# Reshaping a nanobody against RuvC

The target is the Holliday junction resolvase RuvC from Alphaproteobacteria.

Target sequence: MLAIAPCTRGVAYACFEGPLSPVDWGLKRTKGKNKNVEGFKAVNALVERLQPDVIVLHEYALPGVRRSQRVRRLQHLIATYAHAQAIEVRRYTRRDIEKVFKKLGAATRYEIAQVIAGQVHAFGHRLPPPRKLWMTEDPRMTLFEAAALALTYFGERGLLPDEGP

Starting nanobody, numbered sequentially rather than by an antibody scheme: QVQLQESGGGLVQAGGSLRLSCAASGSIDDFLSMDWDRQAPGKQRELVATIYVLNFTIYADSVKGRFTISRDNAKNTVYLQMNSLKPEDTAVYYCNAVRDDEDDGEVIYWGQGTQVTVSS

Folding the sequences together gives this model.
């Protein structure tokens, strides 16, 4: 399973072989004017190397979701590519993610990242400090966006503990 | 600004073949995608084929196995090889190209079209 979260800095991803078992993760940075060309090339390389059976993405069904139109177009292209490769695509709304993480005691974006850092050993030291209202979000939070998609996928399948530990 | 010029349309008998060309006035290396669309009289324009960066291709179900989209970056040209043509393929065929720029957003360049007529 490969979770992919496109963002302004590039493409965040997390590949899991089991519910709490990440095998590869990171941020494929994009620069310059052709960010979606670079982002698609990065996704193609990840899919070729990791050979996922399912790709997990955000669902941006409502216009009120705060994502740039460029990022939305890249995510649409990733979904189109996955379908053409006969790779299963799963999409989750913010509400779907919140429903799974509420059972784990998290309501806010940062609390979700705290739960992930606590449950996924490889991510424990990657959690940035909480941001203050005047600060921009730490780029390391993009990993936790991808990881939240991954854990939502397993949580819907009943493979995550409720409220614990 | 890039200009697109289609060519290769014409009249052909059912079962025949045509090759459409779409020549760009500038480099096509950094386009996200280039498409062939078609519009038959009284119908809406429909996507026929798309070629993305890295030569990833998508086809309409009605043309799969009969049509092939390809590109030659050295010639700044995209092709549509159309085989086993049917009367239902009769339409004006349009080339278009998509650049996805961080500053300008999605920019779409359009050709003027070339007529394909398939007689029974």
């Amino acid at each position: 399973m490969l979770a992919i979260a496109p963002c302004t800095r590039g493409v965040a991803y997390a590949c899991f072989e089991g519910p709490l078992s990440p095998v590869d993760w990171g941020l494929k940075r994009t620069k310059g004017k052709n960010k979606n060309v670079e982002g698609f090339k990065a996704v193609n390389a990840l899919v070729e190397r990791l050979q996922p059976d399912v790709i997990v993405l955000h669902e941006y069904a409502l216009p009120g979701v705060r994502r740039s139109q460029r990022v939305r177009r890249l995510q649409h292209l990733i979904a189109t590519y996955a379908h053409a490769q006969a790779i299963e695509v799963r999409r989750y709304t913010r509400r779907d993610i919140e429903k799974v993480f509420k059972k784990l005691g998290a309501a806010t974006r940062y609390e979700i990242a705290q739960v992930i850092a606590g449950q996924v050993h490889a991510f424990g030291h990657r959690l940035p400090p909480p941001r203050k209202l005047w600060m921009t979000e730490d780029p390391r939070m993009t990993l936790f966006e991808a990881a939240a998609l991954a854990l939502t996928y397993f949580g819907e399948r009943g493979l995550l503990p409720d409220e614990g530990p | 600004q890039v200009q697109l010029q289609e060519s290769g349309g014409g009249l052909v008998q059912a079962g025949g073949s045509l090759r459409l060309s779409c020549a760009a006035s500038g480099s096509i290396d950094d386009f996200l995608s280039m498409d062939w669309d078609r519009q038959a009289p009284g119908k809406q324009r429909e996507l026929v084929a798309t070629i993305y960066v890295l030569n990833f291709t998508i086809y309409a179900d009605s043309v799969k196995g009969r049509f092939t989209i390809s590109r030659d970056n050295a010639k700044n040209t995209v092709y549509l090889q159309m085989n086993s043509l049917k009367p239902e393929d009769t339409a004006v065929y349009y080339c278009n190209a998509v650049r996805d720029d961080e500053d300008d957003g999605e920019v779409i360049y359009w050709g003027q079209g070339t007529q394909v007529t398939v007689s029974s």

All structures and binding effects here are computed predictions, not measurements.

## 1. V53P

The binder's Val53, in CDR2, rests against the target's Val37 and Phe40. What happens when V53P puts a rigid ring there?

The modelled interface improves, and this design becomes the template, the best so far and the basis for further substitutions. Pro53 keeps both contacts and adds the target's Lys41, which suggests a fuller fit along this helix.

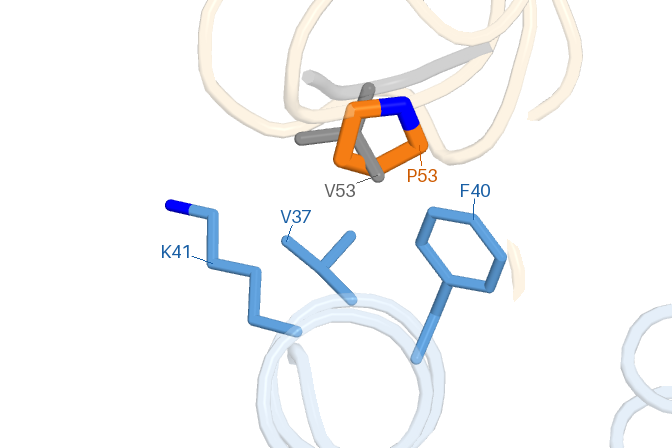
V53P with the old side chain in gray, the new one in orange, and target residues Val37, Phe40 and Lys41 in blue. Only one of the repeated predictions is pictured each time, with dashes for its possible hydrogen bonds; the discussion ignores those that don't recur across predictions.

## 2. Y52R

Next door, the binder's Tyr52 lies against the target's Leu77. Can the long, charged side chain of Y52R stand in for it?

The modelled interface deteriorates sharply, so Tyr52 stays. Arginine cannot be placed with confidence, leaving its contacts unknown, but a charge beside a hydrophobic leucine is plausibly costly.

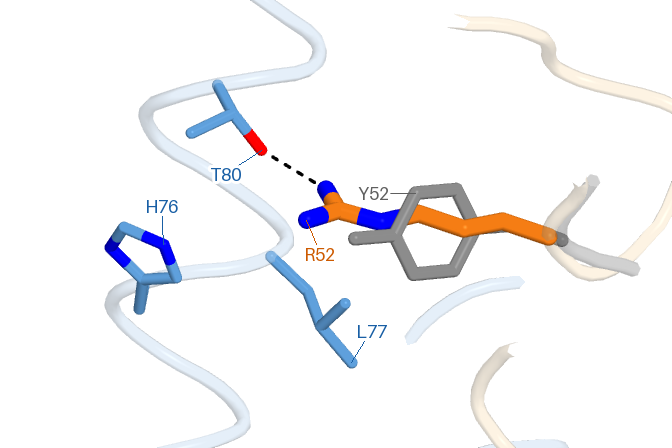
Y52R with target residues His76, Leu77 and Thr80.

## 3. Y52L

Would Y52L, a purely hydrophobic replacement for Tyr52, suit the target's Leu77?

The modelled interface deteriorates, and the template keeps tyrosine. Leu52 touches both Leu77 and Phe40 of the target, so its contacts do not explain the loss. The flat aromatic shape may matter.

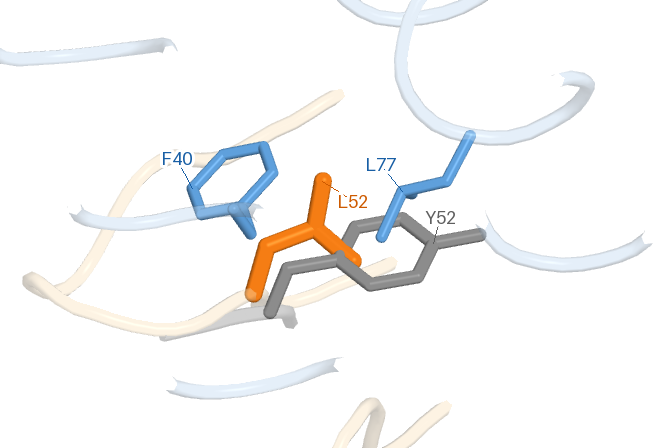
Y52L beside the target's Phe40 and Leu77.

## 4. P53Q

The binder's Pro53 spans the target's Val37, Phe40 and Lys41. How does the flexible, polar side chain of P53Q compare?

With glutamine the modelled interface deteriorates, so proline remains. Gln53 reaches Val37 and Lys41 but misses Phe40, probably giving up useful nonpolar packing.

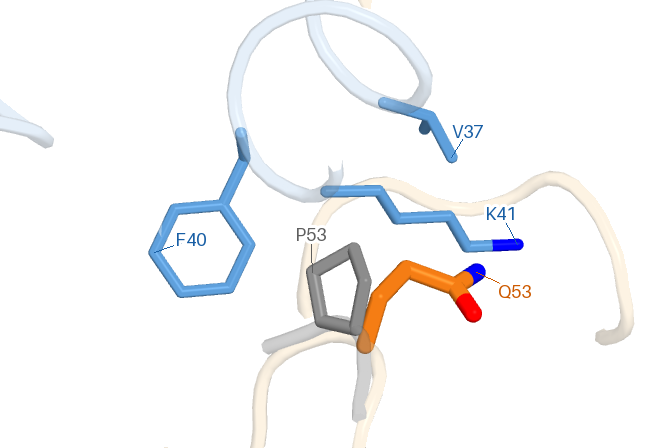
P53Q with the target's Val37, Phe40 and Lys41.

## 5. F56V

In CDR2, Phe56 sits among the target's Phe40, Tyr81 and Ala84. Is the smaller hydrophobic group of F56V enough?

No: the modelled interface deteriorates, and Phe56 is retained. Val56 meets Phe40 and Tyr81 but not Ala84. Although contacts also shift elsewhere, the likely problem is that valine underfills the space between these helical residues.

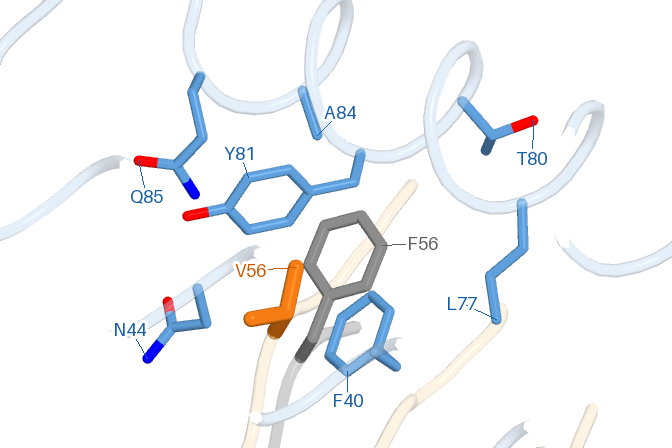
F56V among target residues including Phe40, Thr80, Tyr81 and Ala84.

## 6. D101W

Asp101, in the binder's CDR3, leans on Lys33 in a target loop. What does a bulky aromatic do here in D101W?

The modelled interface is about the same, and the substitution is set aside. Trp101 keeps Lys33 and hydrogen bonds to the target's Asn34, while the binder's Asp30 stops packing there. Gain and loss may cancel.

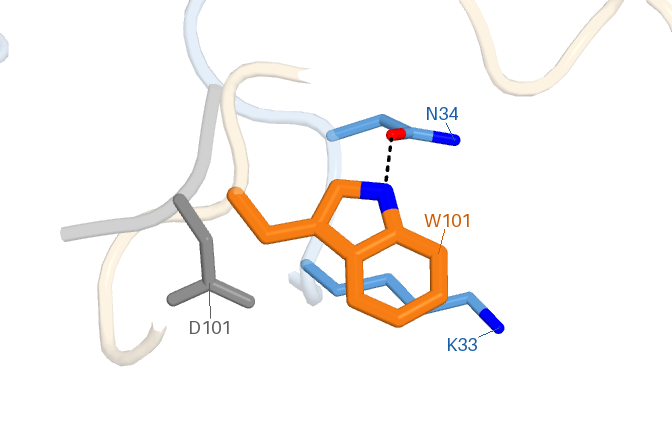
D101W beside the target's Lys33 and Asn34.

## 7. L32N

Leu32 in CDR1 nestles against the target's Asn36, Val37 and Leu77. How does L32N, similar in size but polar, fare?

The modelled interface deteriorates, leaving leucine in the template. Asn32 only grazes the target's Asn36, Val37 and Arg73, and loses Leu77. An amide seems a poor partner for this largely nonpolar patch.

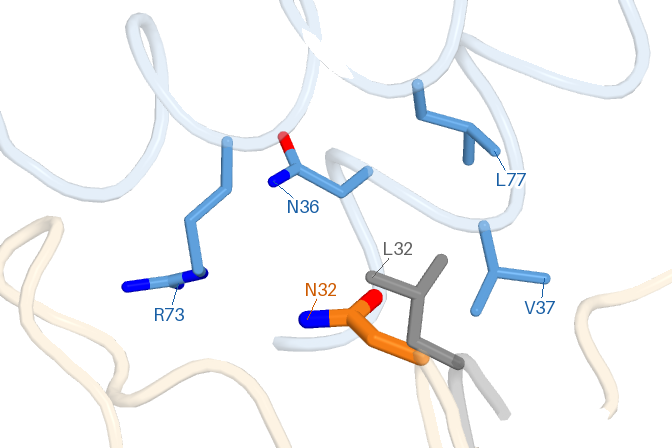
L32N with target residues Asn36, Val37, Arg73 and Leu77.

## 8. L32M

What if L32M offers Leu32's partners, the target's Asn36, Val37 and Leu77, a flexible hydrophobic chain?

The modelled interface holds level, and the template is unchanged. Met32 touches the same residues, suggesting that nonpolar character matters more here than exact shape.

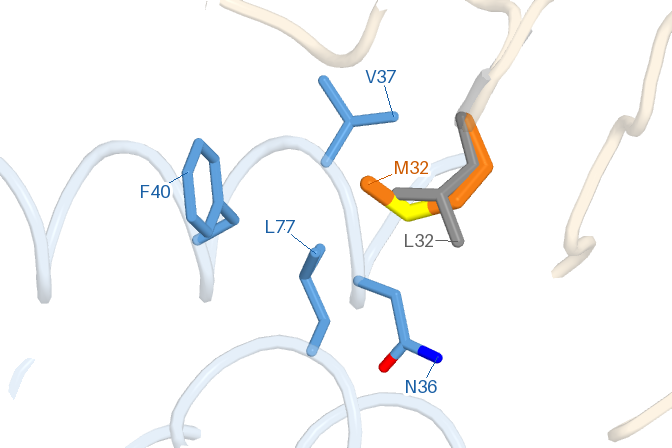
L32M with target residues Asn36, Val37, Phe40 and Leu77.

## 9. F31Y

Phe31, also in CDR1, only brushes the target's Val37. Does adding a hydroxyl through F31Y make a difference?

The modelled interface fares much as before, so Phe31 stays. Tyr31 makes the same glancing contact, and its hydroxyl apparently finds no partner on the target.

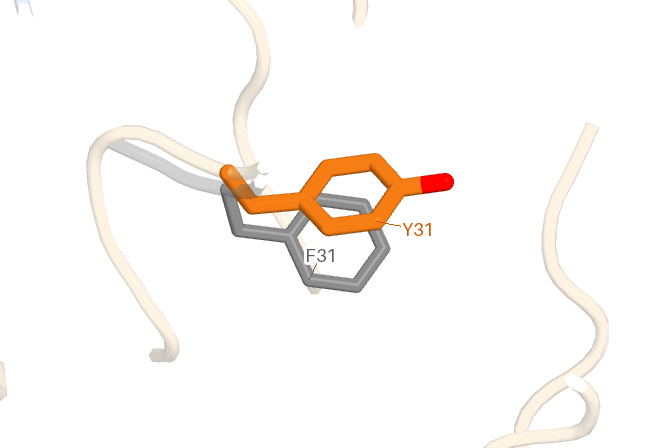
F31Y, with no target residue close enough to draw.

## 10. E106R

The binder's Glu106, in CDR3, lies against the target's positively charged Arg73. What follows when E106R reverses the binder residue's charge?

The modelled interface improves, and Arg106 joins the template. It packs against Arg73, bringing like charges close, so the contacts do not readily explain the gain. Arginines can stack their flat ends, but that is only a possibility here.

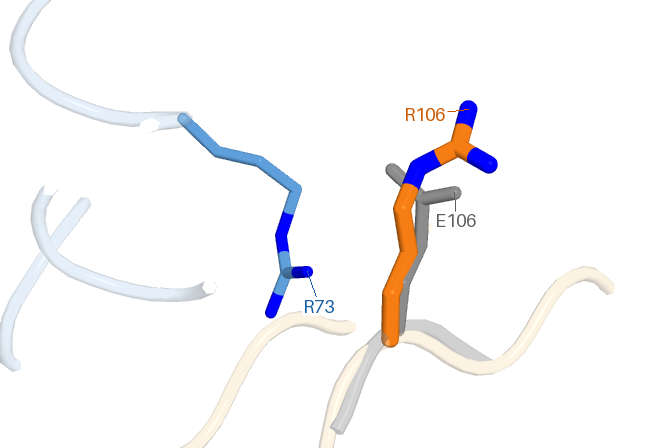
E106R beside the target's Arg73.

## 11. R99Q

Arg99 in CDR3 has no lasting contact with the target. Does removing its charge with R99Q matter?

The modelled interface neither improves nor deteriorates, and the template keeps Arg99 at this step. Gln99 also stays clear of the target. The binder's Asp104 picks up the target's Ser68 and Gln69, without evident benefit.

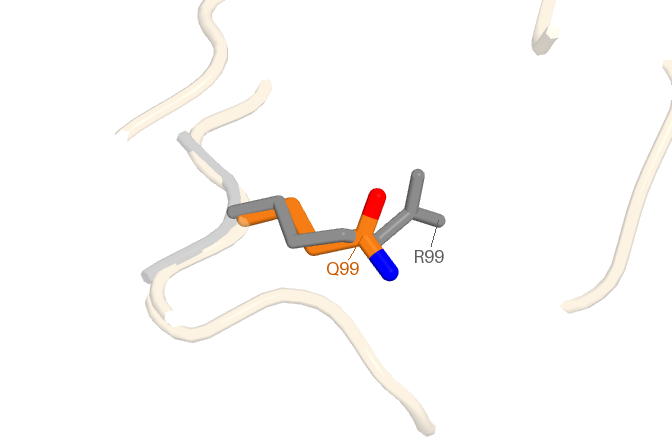
R99Q, with no target residue near enough to show.

## 12. P53V

Pro53 still touches the target's Val37, Phe40 and Lys41. With Arg106 now in the binder, what does restoring valine through P53V do?

It makes the modelled interface deteriorate, so proline is kept. Val53 loses Lys41, mirroring step 1. Together with the glutamine result, this suggests the position benefits from reaching Phe40 and Lys41 at once, perhaps helped by proline's stiff backbone.

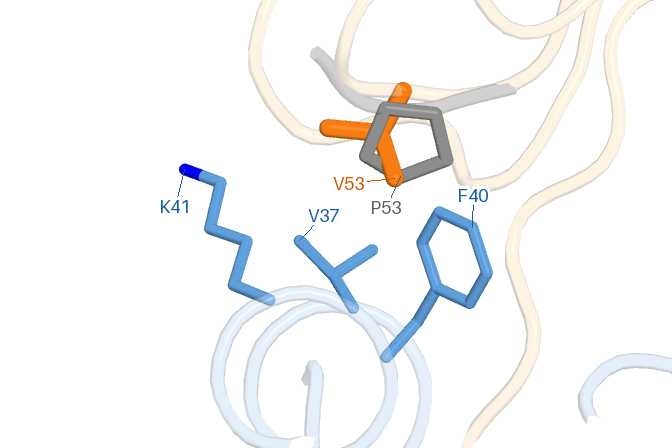
P53V with the target's Val37, Phe40 and Lys41.

## 13. F56L

In this template, Phe56 contacts the target's Phe40, Thr80, Tyr81 and Ala84. Leucine is longer than valine, so can F56L cover that surface?

The modelled interface deteriorates, and phenylalanine stays. Leu56 holds only Phe40 and Tyr81, and the binder's Pro53 slips off the target's Lys41. Both aliphatic replacements miss Ala84, pointing to a need for the ring's reach.

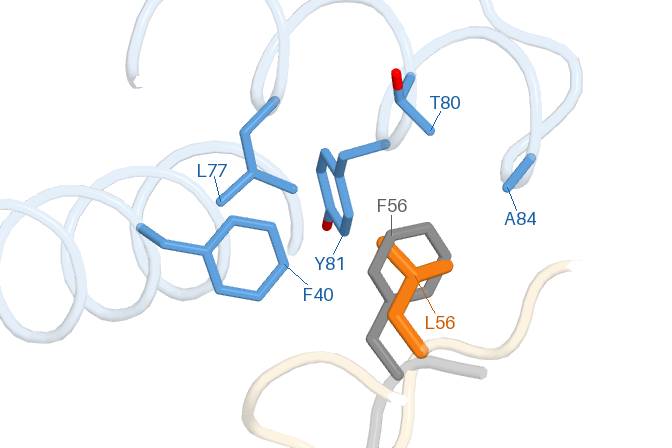
F56L among the target's Phe40, Leu77, Thr80, Tyr81 and Ala84.

## 14. D29E

Asp29 in CDR1 makes no consistent target contact. What comes of lengthening it with D29E?

Little changes in the modelled interface, and the substitution is not kept. Glu29 just skims the target's Val37, which presumably offers a carboxylate little.

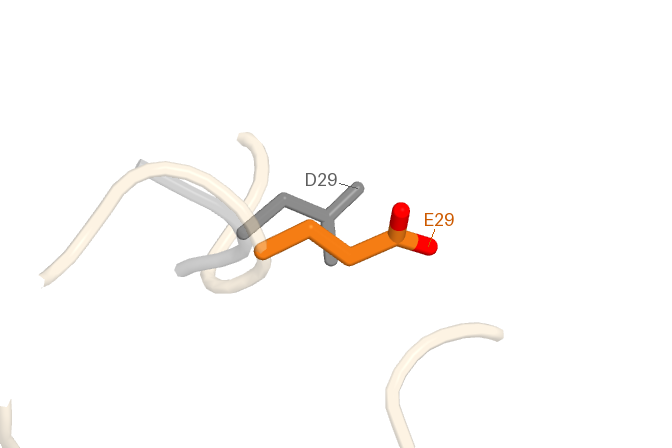
D29E, with no target residue within drawing range.

## 15. D103N

Asp103 in CDR3 likewise lacks a regular partner on the target. Does D103N, swapping acid for amide, have an effect?

The modelled interface is essentially unchanged, so Asp103 remains. Asn103 finds no partner either, and the charge here seems unimportant.

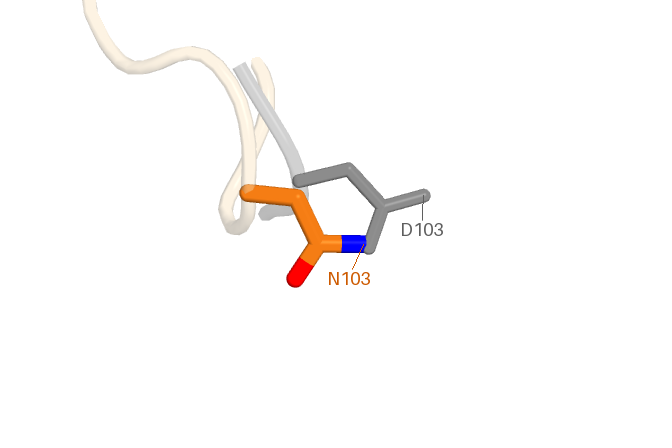
D103N, with no target residue close enough to appear.

## 16. L54V+R99Q

Leu54 in CDR2 rests on the target's Lys41 and Asn44, while the binder's Arg99 has no stable target contact. How does the pair L54V+R99Q perform?

The modelled interface improves, and both substitutions enter the template. Val54 touches only Asn44, and Gln99 remains unengaged. Because R99Q alone was neutral in step 11, L54V is the likelier cause, though the two may act together. A compact side chain might sit more easily against the helix, but no new contact explains the gain.

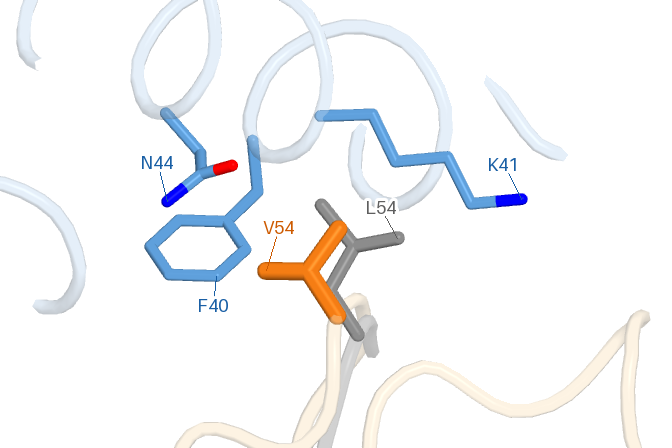
L54V with the target's Phe40, Lys41 and Asn44.

## 17. I58T

Ile58 in CDR2 makes faint contact with the target's Thr80. What happens with the smaller, polar side chain of I58T?

The modelled interface comes out about even, and Ile58 stays. Thr58 has no persistent target contact, suggesting the original touch contributes little.

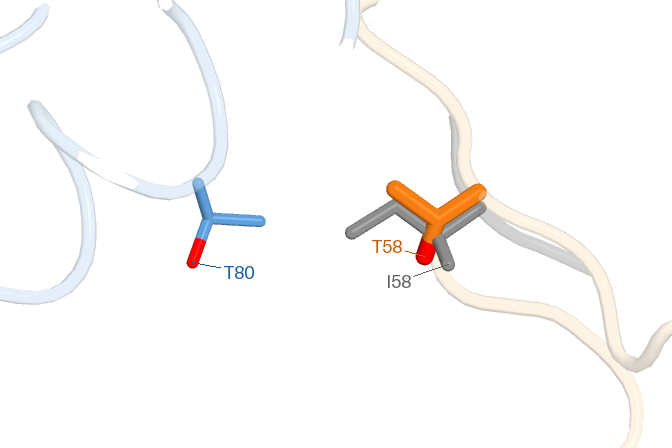
I58T near the target's Thr80.

## 18. D101E

The binder's Asp101 still leans on the target's Lys33. Does D101E, the same charge on a longer arm, alter the picture?

There is no clear change in the modelled interface overall, so the template stands. Glu101 leaves Lys33 and grazes the target's Arg70, which loses its salt bridge to the binder's Glu102. New contacts, including a hydrogen bond from the binder's Asp104 to the target's Ser68, may compensate.

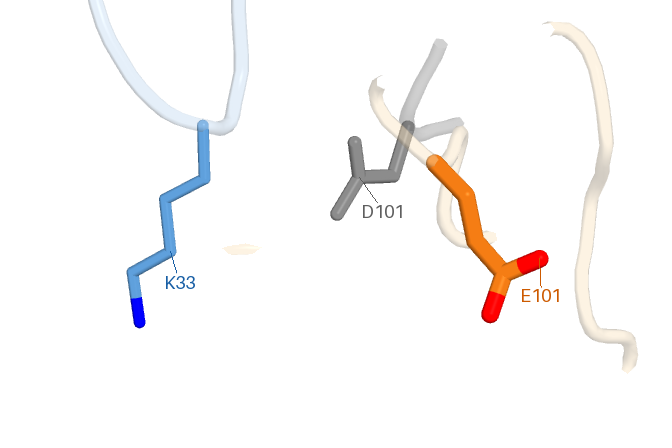
D101E with the target's Lys33.

## What the predictions favor

The best design carries V53P+L54V+R99Q+E106R. Its modelled interface improves greatly on the starting one and is predicted with moderate confidence.

Final sequence: QVQLQESGGGLVQAGGSLRLSCAASGSIDDFLSMDWDRQAPGKQRELVATIYPVNFTIYADSVKGRFTISRDNAKNTVYLQMNSLKPEDTAVYYCNAVQDDEDDGRVIYWGQGTQVTVSS

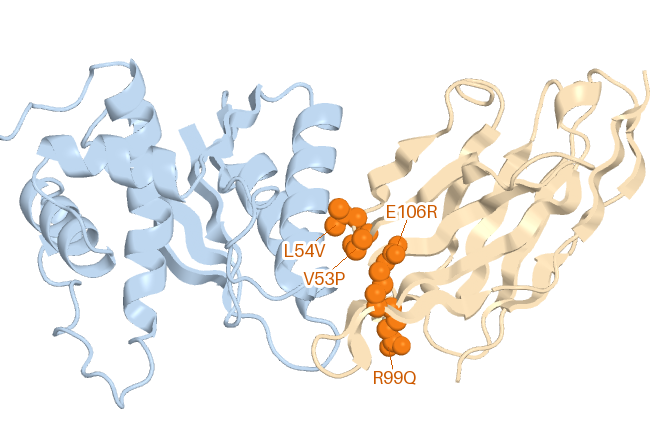
The final complex, with the target in pale blue, the binder in pale orange and side chains that differ from the start as orange spheres.

The predictions favor hydrophobic packing on the target's helices, mainly from CDR2. The binder does best with aromatic Tyr52 against the target's Leu77, and Phe56 across the target's Phe40, Thr80, Tyr81 and Ala84. Proline is preferred at binder position 53, compact valine probably at 54, and leucine or methionine at 32 in CDR1.

The polar contacts come largely from CDR3. The binder's Asp100 pairs with the target's Asn36 and Arg73, and its Glu102 with the target's Lys35 and Arg70, although neither acid is tested by substitution. Arginine is favored over glutamate at binder position 106 despite the nearby positive charge, while positions 29, 31, 58, 99, 101 and 103 tolerate the replacements tried.

In the binder, the predictions argue against asparagine at 32, valine or glutamine at 53, smaller aliphatic side chains at 56, and leucine or, above all, arginine at 52.